Target, the Xre/MbcA/ParS-like toxin-binding domain-containing antitoxin protein from Roseovarius (possibly just one domain of it): MQNELEYVALIKLIEHTYHNDAEAISRFLERPHVLLNGRSPRDVMDSGSTGANEVRILLERANAGIAI

Starting binder, a nanobody (VHH): QVQLVESGGGLVQTGGSLRLSCAASGRTSSIASVGWFRQAPGKEREFVSSIRLSDGSTFYANSVKGRFTISRDNAKNTVYLQMNSLKAEDTAVYYCAAALVSGVSLEIEEWIDYWGQGTQVTVSS

Predicted complex (target, then binder):
């Protein structure tokens, strides 16, 4: 899908957020998430041009300490 | 990359106390928060308490406020749950949980990155 740079930037954000813990990253990506309406982060990221932004917003809100 | 091992469970009388321990090993510097969940037979696993390691903030489910206290010993990479005034409804398997993402509520299980194997707490009259 378009926005390859946004997708790569999101992968880097995920890696940073999880301290490059590959096991935790894999679980995050594959686990259905209530804040993504029951979809996994991987499914959302791969679902269209806005999917990467949805996952980025989730992680940015978490990292900023906004209650979610 | 992180291992969590609970201990301190057992059989106790109503009104009694227990202290649970959760020892973390591996890449423990990556852990942002540690918490406790419990699951009684036939019920969904529920949040009990958590502590944010960056500032020591503590959080409690309403059902345990005033009776349970979460604390930590950073030198031992261990978190404790002091359970006082125990009731029959506190009978459950207690699980230690860790999240690597800072700023999240551990009430949302999807943020949990690592789980322990659980320790049984049984409260009898």
């Amino acid at each position: 899908m378009q926005n390859e740079l946004e997708y790569v930037a999101l992968i880097k954000l995920i890696e940073h957020t999880y301290h490059n813990d590959a096991e935790a990253i894999s679980r995050f990506l594959e686990r259905p998430h209530v804040l993504l309406n029951g979809r996994s982060p991987r499914d959302v990221m791969d679902s269209g041009s806005t999917g990467a932004n949805e996952v980025r917003i989730l992680l940015e809100r978490a990292n900023a300490g906004i209650a979610i | 990359q992180v291992q969590l091992v609970e201990s301190g469970g057992g059989l106790v009388q109503t009104g009694g106390s227990l202290r649970l321990s959760c020892a973390a090993s591996g890449r423990t510097s990556s852990i942002a928060s540690v918490g406790w969940f419990r699951q009684a037979p036939g019920k969904e696993r529920e949040f009990v308490s958590s502590i944010r390691l960056s500032d020591g903030s503590t959080f409690y489910a309403n059902s345990v406020k005033g009776r349970f206290t979460i604390s930590r010993d950073n030198a031992k990479n261990t978190v404790y749950l002091q359970m006082n005034s125990l009731k029959a409804e506190d009978t459950a398997v207690y699980y230690c949980a860790a999240a690597l993402v800072s700023g999240v509520s551990l009430e949302i299980e999807e943020w949990i990155d690592y789980w322990g194997q659980g320790t049984q707490v049984t409260v009898s009259s």

Residues are numbered sequentially along each chain, without an antibody numbering scheme. The site combines helical stretches of the target, bearing Tyr18, Arg27, Leu58 and Ala62, with loops bearing His19, Asp21 and Arg31 through Leu35. The nanobody meets it mainly through CDR3, while CDR1 reaches the target's His19. All structures and outcomes here are predictions, with no affinity measurements behind them. Each round mutates the best design so far, the parent, and is compared with it.

Round 1 pairs binder Arg27→Tyr in CDR1 with Asp113→Asn in CDR3, and is predicted to impair binding severely. No reliable complex emerges. In the parent, binder Arg27 hydrogen-bonds to the backbone of target His19, and Asp113 forms a salt bridge with target Arg31. Asparagine keeps the shape but lacks the charge, though either mutation could be responsible.

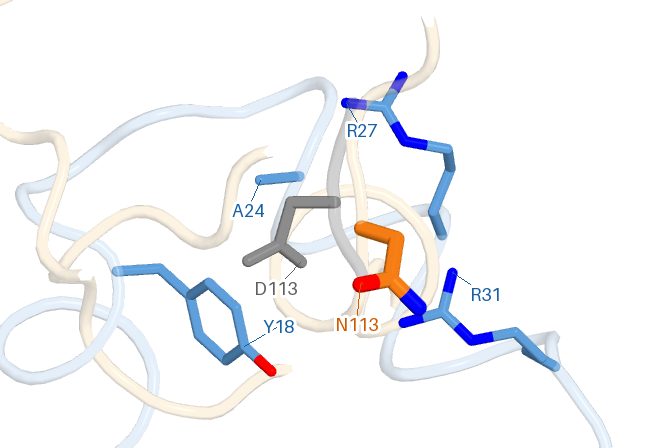
Asp113→Asn overlaid on the parent's pose near target Arg27 and Arg31, with the old side chain gray, the new one orange and target residues blue. These views use one predicted model apiece and draw its polar contacts as dashes; the description keeps to bonds found in a majority of the models.

In round 2, Ser102→Arg and Val104→Tyr, both in CDR3, are computed to be highly unfavorable. Ser102 only grazes the target's Ala62 and Asn63, while Val104 rests against Ala62. Larger side chains may not fit so near that helix, but the variant has no dependable pose to confirm this.

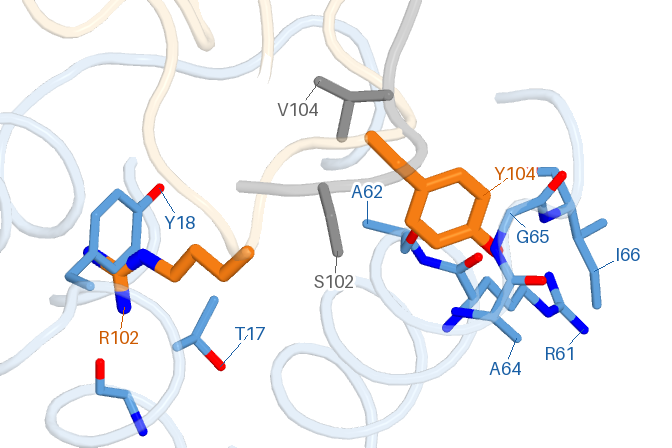
Ser102→Arg and Val104→Tyr overlaid on the parent's pose near target Tyr18, Arg61 and Ala62.

Round 3 brings Glu110→Asp and Ile112→Gln, which are expected to hurt badly. Both original residues hydrogen-bond to target Arg31 through their backbones, and Glu110 also lies against target His33 and Val34. Side chains influence backbone shape, so these mutations might unsettle this part of CDR3. The docking becomes uncertain.

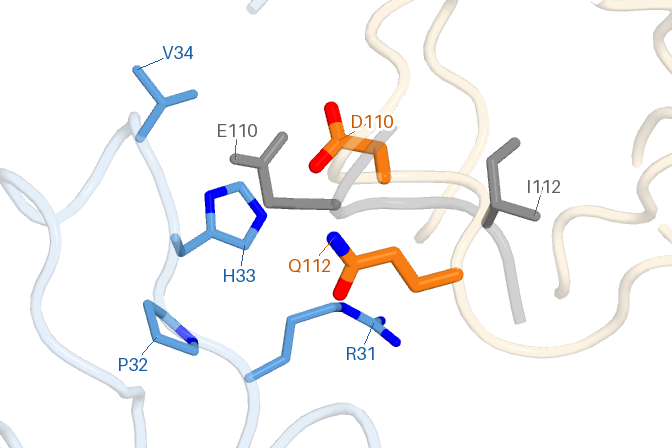
Glu110→Asp and Ile112→Gln overlaid on the parent's pose beside target Arg31 through Val34.

With Ser105→Thr and Asp113→Lys in round 4, the modelled interaction gets much weaker, leaving no trustworthy pose. Ser105 merely brushes target Ile68. The likelier cause is lysine, which puts a positive charge where Asp113 paired with the target's positive Arg31.

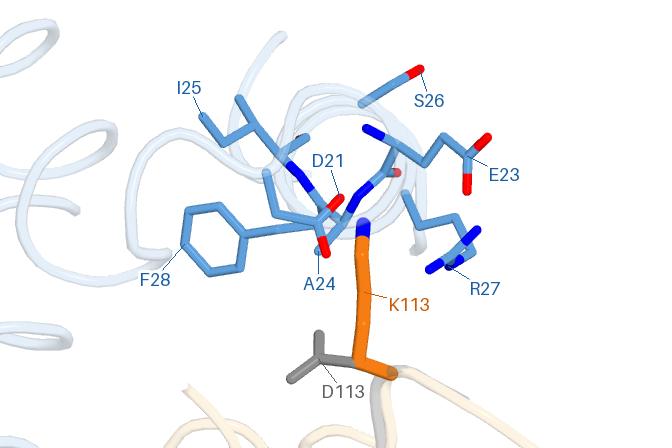
Asp113→Lys overlaid on the parent's pose near target Ala24, Arg27 and Phe28.

Round 5, Leu100→Phe with Gly103→Tyr, is predicted to be damaging. Phe100 keeps leucine's contact with target Tyr18 and trades Asp21 for His19 and Ala24. Tyr103 lies against target Gly65 and Ile66, where glycine only skimmed Ala62 and Gly65. CDR3 gains contacts elsewhere too, but binder Gln1 loses target Asp21 and Glu23, and binder Arg27 loses its hydrogen bond to His19. The added bulk may shift the nanobody at the expense of that edge.

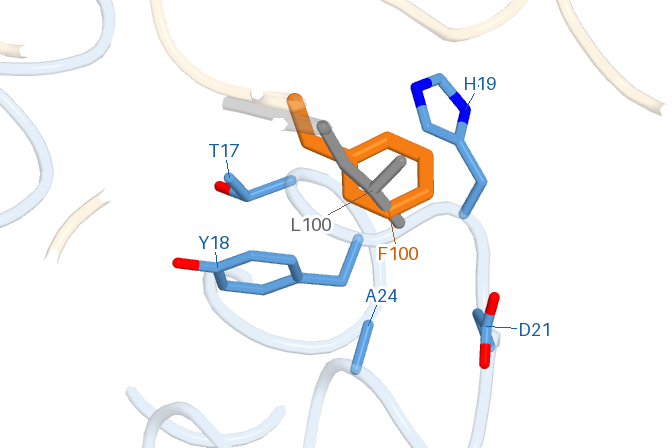
Leu100→Phe among target Tyr18, His19, Asp21 and Ala24.

Ser30→Arg and Asp113→Leu make up round 6, and are computed to be strongly unfavorable. No convincing complex forms. Leucine cannot supply the salt bridge to target Arg31, and arginine is far larger than the CDR1 serine that sat against target His19. Either could matter.

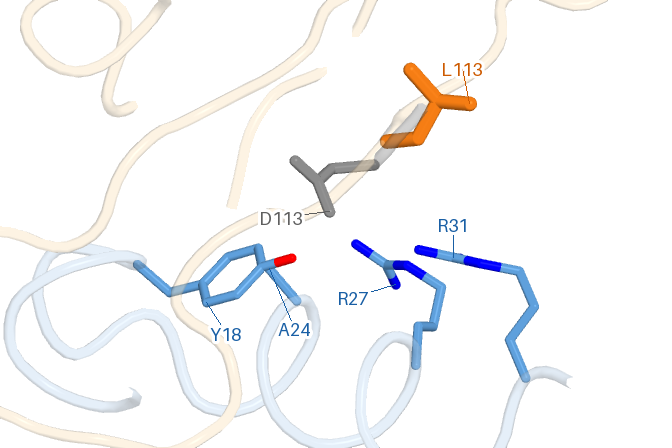
Asp113→Leu overlaid on the parent's pose near target Tyr18, Arg27 and Arg31.

In round 7, Ser33→Ile and Ser105→Asn are predicted to be tolerated, with no real gain, so the parent stays. Binder position 33 has no lasting target contact before or after. Asn105 gives up serine's faint touch on target Ile68, while Val101 picks up target Ala62. Both mutated positions appear peripheral.

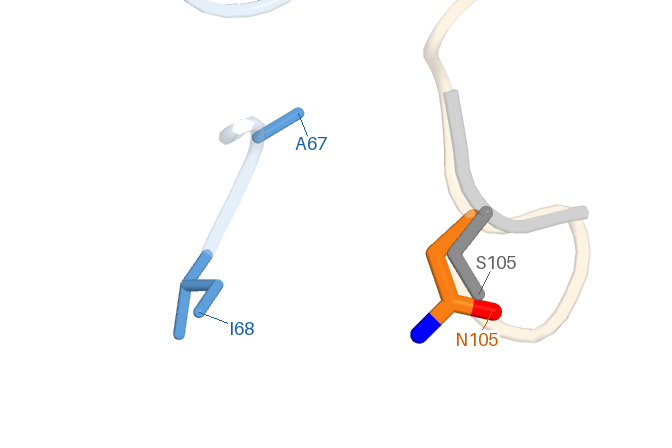
Ser105→Asn near target Ala67 and Ile68.

Round 8 combines Ser105→Asn with Tyr114→Val, and is expected to hurt greatly. The pose is no longer reliable. Because Asn105 was tolerated in round 7, suspicion falls on valine. Tyr114 hydrogen-bonds to the target's Asp21 and Arg27 and rests against that arginine, and a short side chain with no hydroxyl is a poor substitute.

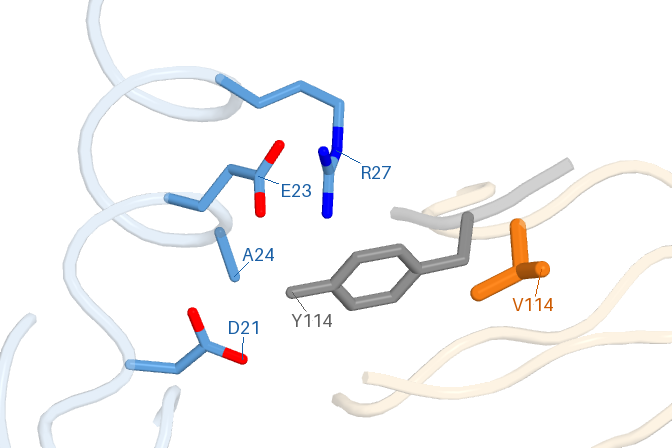
Tyr114→Val near target Asp21, Glu23 and Arg27.

Ile108→Leu and Glu110→Ser, in round 9, are predicted to improve binding, and this variant becomes the parent. Leu108 keeps target Ile68 and adds Leu35. Ser110 retains the backbone hydrogen bond to target Arg31 and the contact with His33, and now hydrogen-bonds to the backbone of target Val34, which glutamate simply leaned on. Elsewhere, Gly103 gains a backbone-to-backbone hydrogen bond with target Ala62, and Tyr114 reaches target Glu23. A small hydroxyl side chain plausibly suits this target loop, although the two mutations cannot be credited separately.

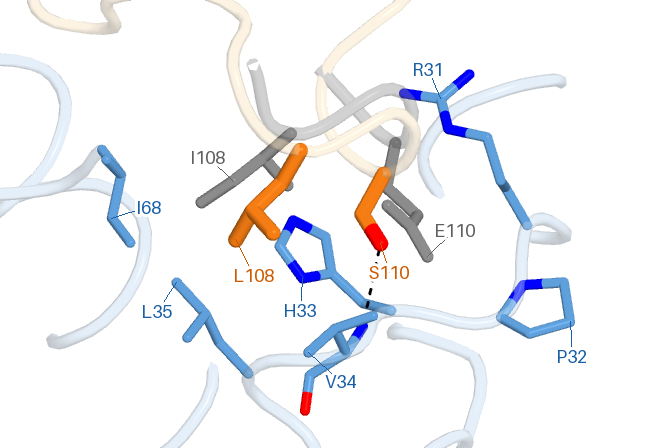
Ile108→Leu and Glu110→Ser beside target His33, Val34, Leu35 and Ile68.

Round 10 introduces Ser30→Arg with Leu108→Gly, and the modelled interaction becomes far weaker, without a credible pose. Glycine removes the side chain that met target Leu35 and Ile68 and may loosen CDR3. Arginine may again crowd target His19, but it is never tested alone.

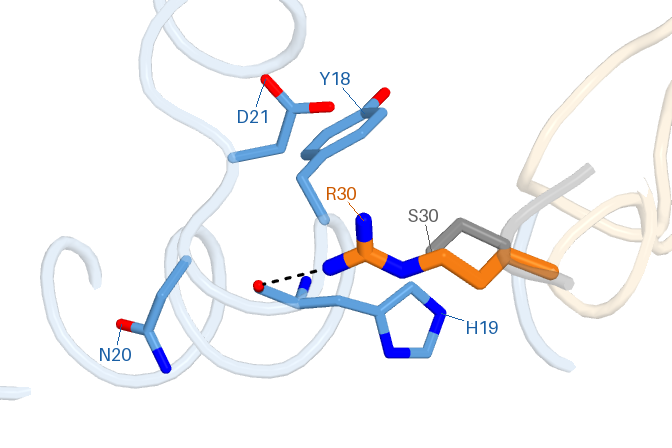
Ser30→Arg near target Tyr18, His19 and Asn20.

In round 11, Leu100→Gly and Val101→Ile are predicted to be very damaging. Gly100 scarcely reaches the target where leucine pressed on Tyr18 and Asp21. Ile101 keeps target Thr17 and Ala62 but loses Tyr18. Asp113 also loses Tyr18, while Ser30 parts from target His19 and Tyr114 from Glu23. Uncovering the ring of Tyr18 is a likely cost.

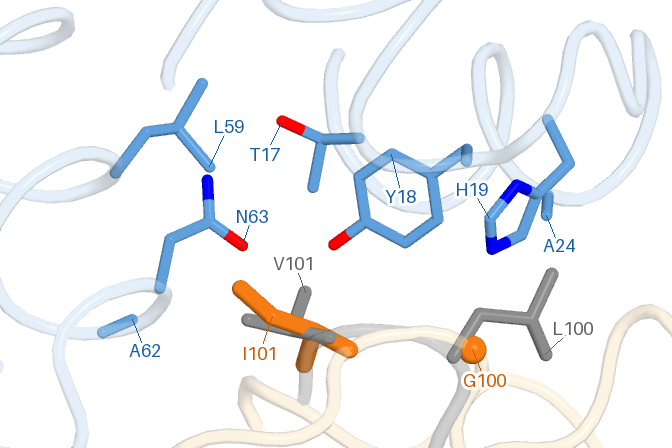
Leu100→Gly and Val101→Ile near target Thr17, Tyr18 and Ala62.

Binder Arg27→Gln and Trp111→Gln, in round 12, are computed to be deeply unfavorable, and the docking cannot be trusted. Trp111 lies against the target's His33, Leu58 and Ala62, a largely nonpolar patch that a smaller, polar glutamine would fill poorly. The hydrogen bond from binder Arg27 to the target's His19 backbone may suffer too.

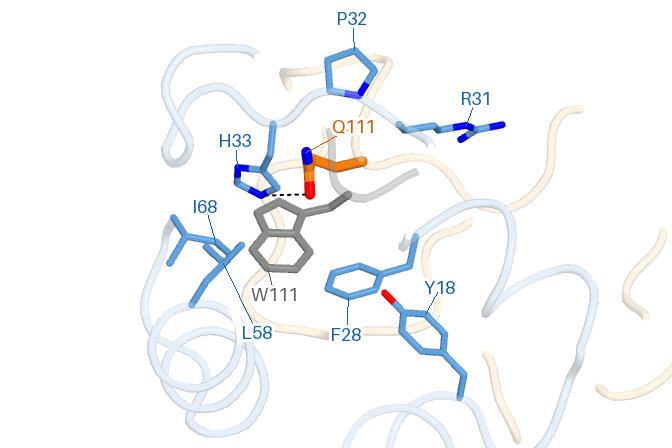
Trp111→Gln near target Phe28, His33 and Leu58.

Round 13 makes Leu108→Val and Ile112→Val, which are predicted to be advantageous and are carried forward. Val108 leaves target Leu35 and Ile68 and only grazes His33 and Val34, while Val112 keeps the backbone hydrogen bond to target Arg31. These contacts do not explain the gain, but they suggest that reaching Ile68 is dispensable.

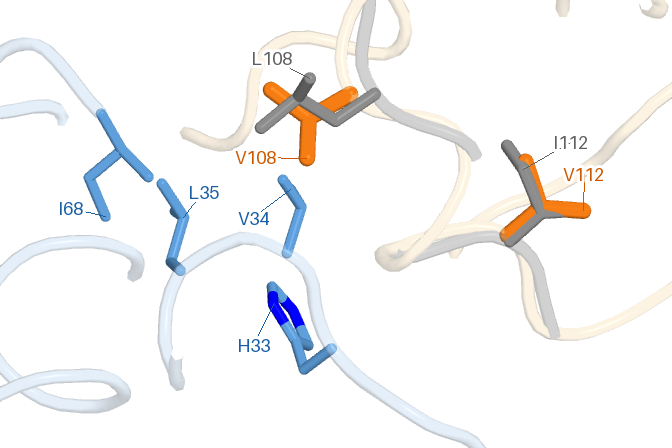
Leu108→Val and Ile112→Val with target His33, Val34, Leu35 and Ile68.

Gly103→Ala and Tyr114→Gly follow in round 14, and are predicted to impair binding sharply. No well-defined pose remains. The parent's Tyr114 hydrogen-bonds to target Asp21 and lies against Glu23, Ala24 and Arg27, a surface glycine cannot cover. Alanine at 103, close to target Ala62 and Gly65, might also restrict the loop.

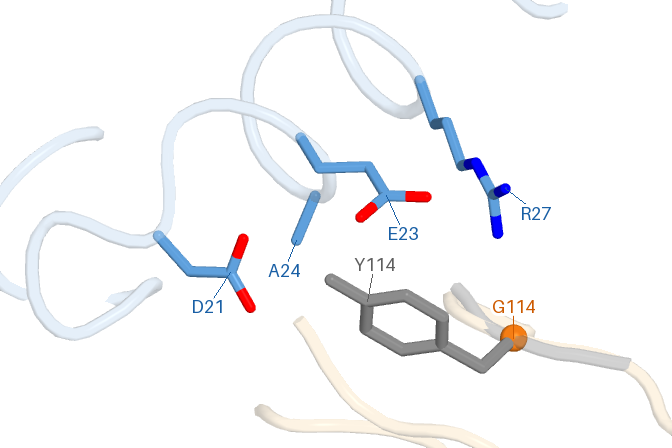
Tyr114→Gly overlaid on the parent's pose near target Asp21, Glu23, Ala24 and Arg27.

For round 15, Ser110→Leu and Asp113→Ser are expected to hurt severely, and the model finds no reliable arrangement. Leucine lacks a hydroxyl to offer the backbone of target Val34, and serine at 113 has no charge to pair with target Arg31. Both losses may contribute.

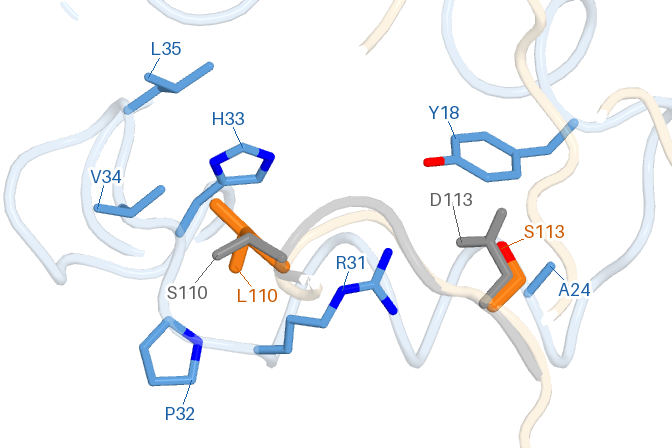
Ser110→Leu and Asp113→Ser overlaid on the parent's pose near target Arg31, His33 and Val34.

Round 16 changes CDR1 with Ser30→Thr and binder Val34→Thr; the modelled interaction gets stronger, and both are kept. Thr30 sits against target His19 as serine did, and binder position 34 has no lasting target contact either way. The extra methyl at 30 or a subtle change in loop shape could help, but the contacts leave the reason open.

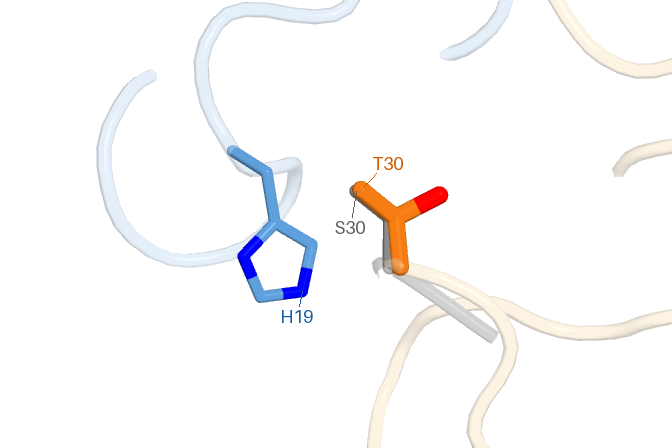
Ser30→Thr beside target His19.

This variant is the best overall, and is predicted to bind far better than the start, with a confidently modelled interface. Relative to the starting nanobody it carries Ser30→Thr, Val34→Thr, Ile108→Val, Glu110→Ser and Ile112→Val.

Final binder: QVQLVESGGGLVQTGGSLRLSCAASGRTSTIASTGWFRQAPGKEREFVSSIRLSDGSTFYANSVKGRFTISRDNAKNTVYLQMNSLKAEDTAVYYCAAALVSGVSLEVESWVDYWGQGTQVTVSS

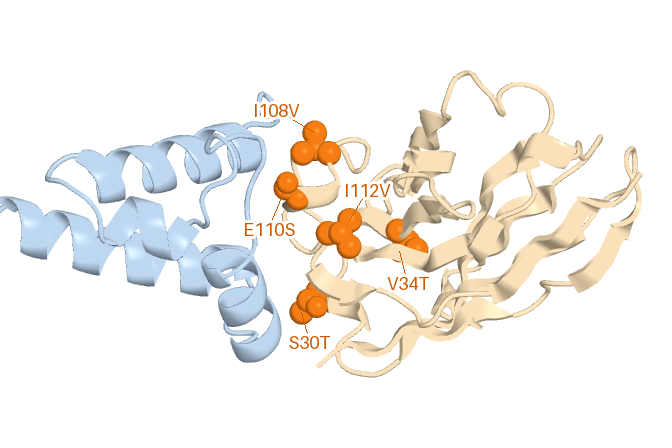
The final complex, with the target pale blue, the binder pale orange and side chains that differ from the start as orange spheres.

Against this target, the predictions favor an interface carried by the binder's CDR3. Its polar anchors are an acidic Asp113 facing target Arg31, backbone hydrogen bonds from positions 110 and 112 to that same arginine, and Tyr114, whose ring and hydroxyl meet target Arg27 and Asp21. Its nonpolar anchors are a large aromatic Trp111 against target His33, Leu35, Leu58, Leu59 and Ala62, and the aliphatic Leu100 and Val101 over target Tyr18. The favored designs also have a small hydroxyl side chain at 110 for the backbone of target Val34, compact valines at 108 and 112, and binder Arg27 and Thr30 beside target His19.

The predictions argue against removing the negative charge at 113, shrinking 100, 111 or 114, placing glycine at 108 or arginine at 30, and adding bulk at 102 through 104. Because every mutation came with a partner, these preferences are inferences, best supported at positions 113 and 114, where different replacements repeatedly accompany large predicted losses.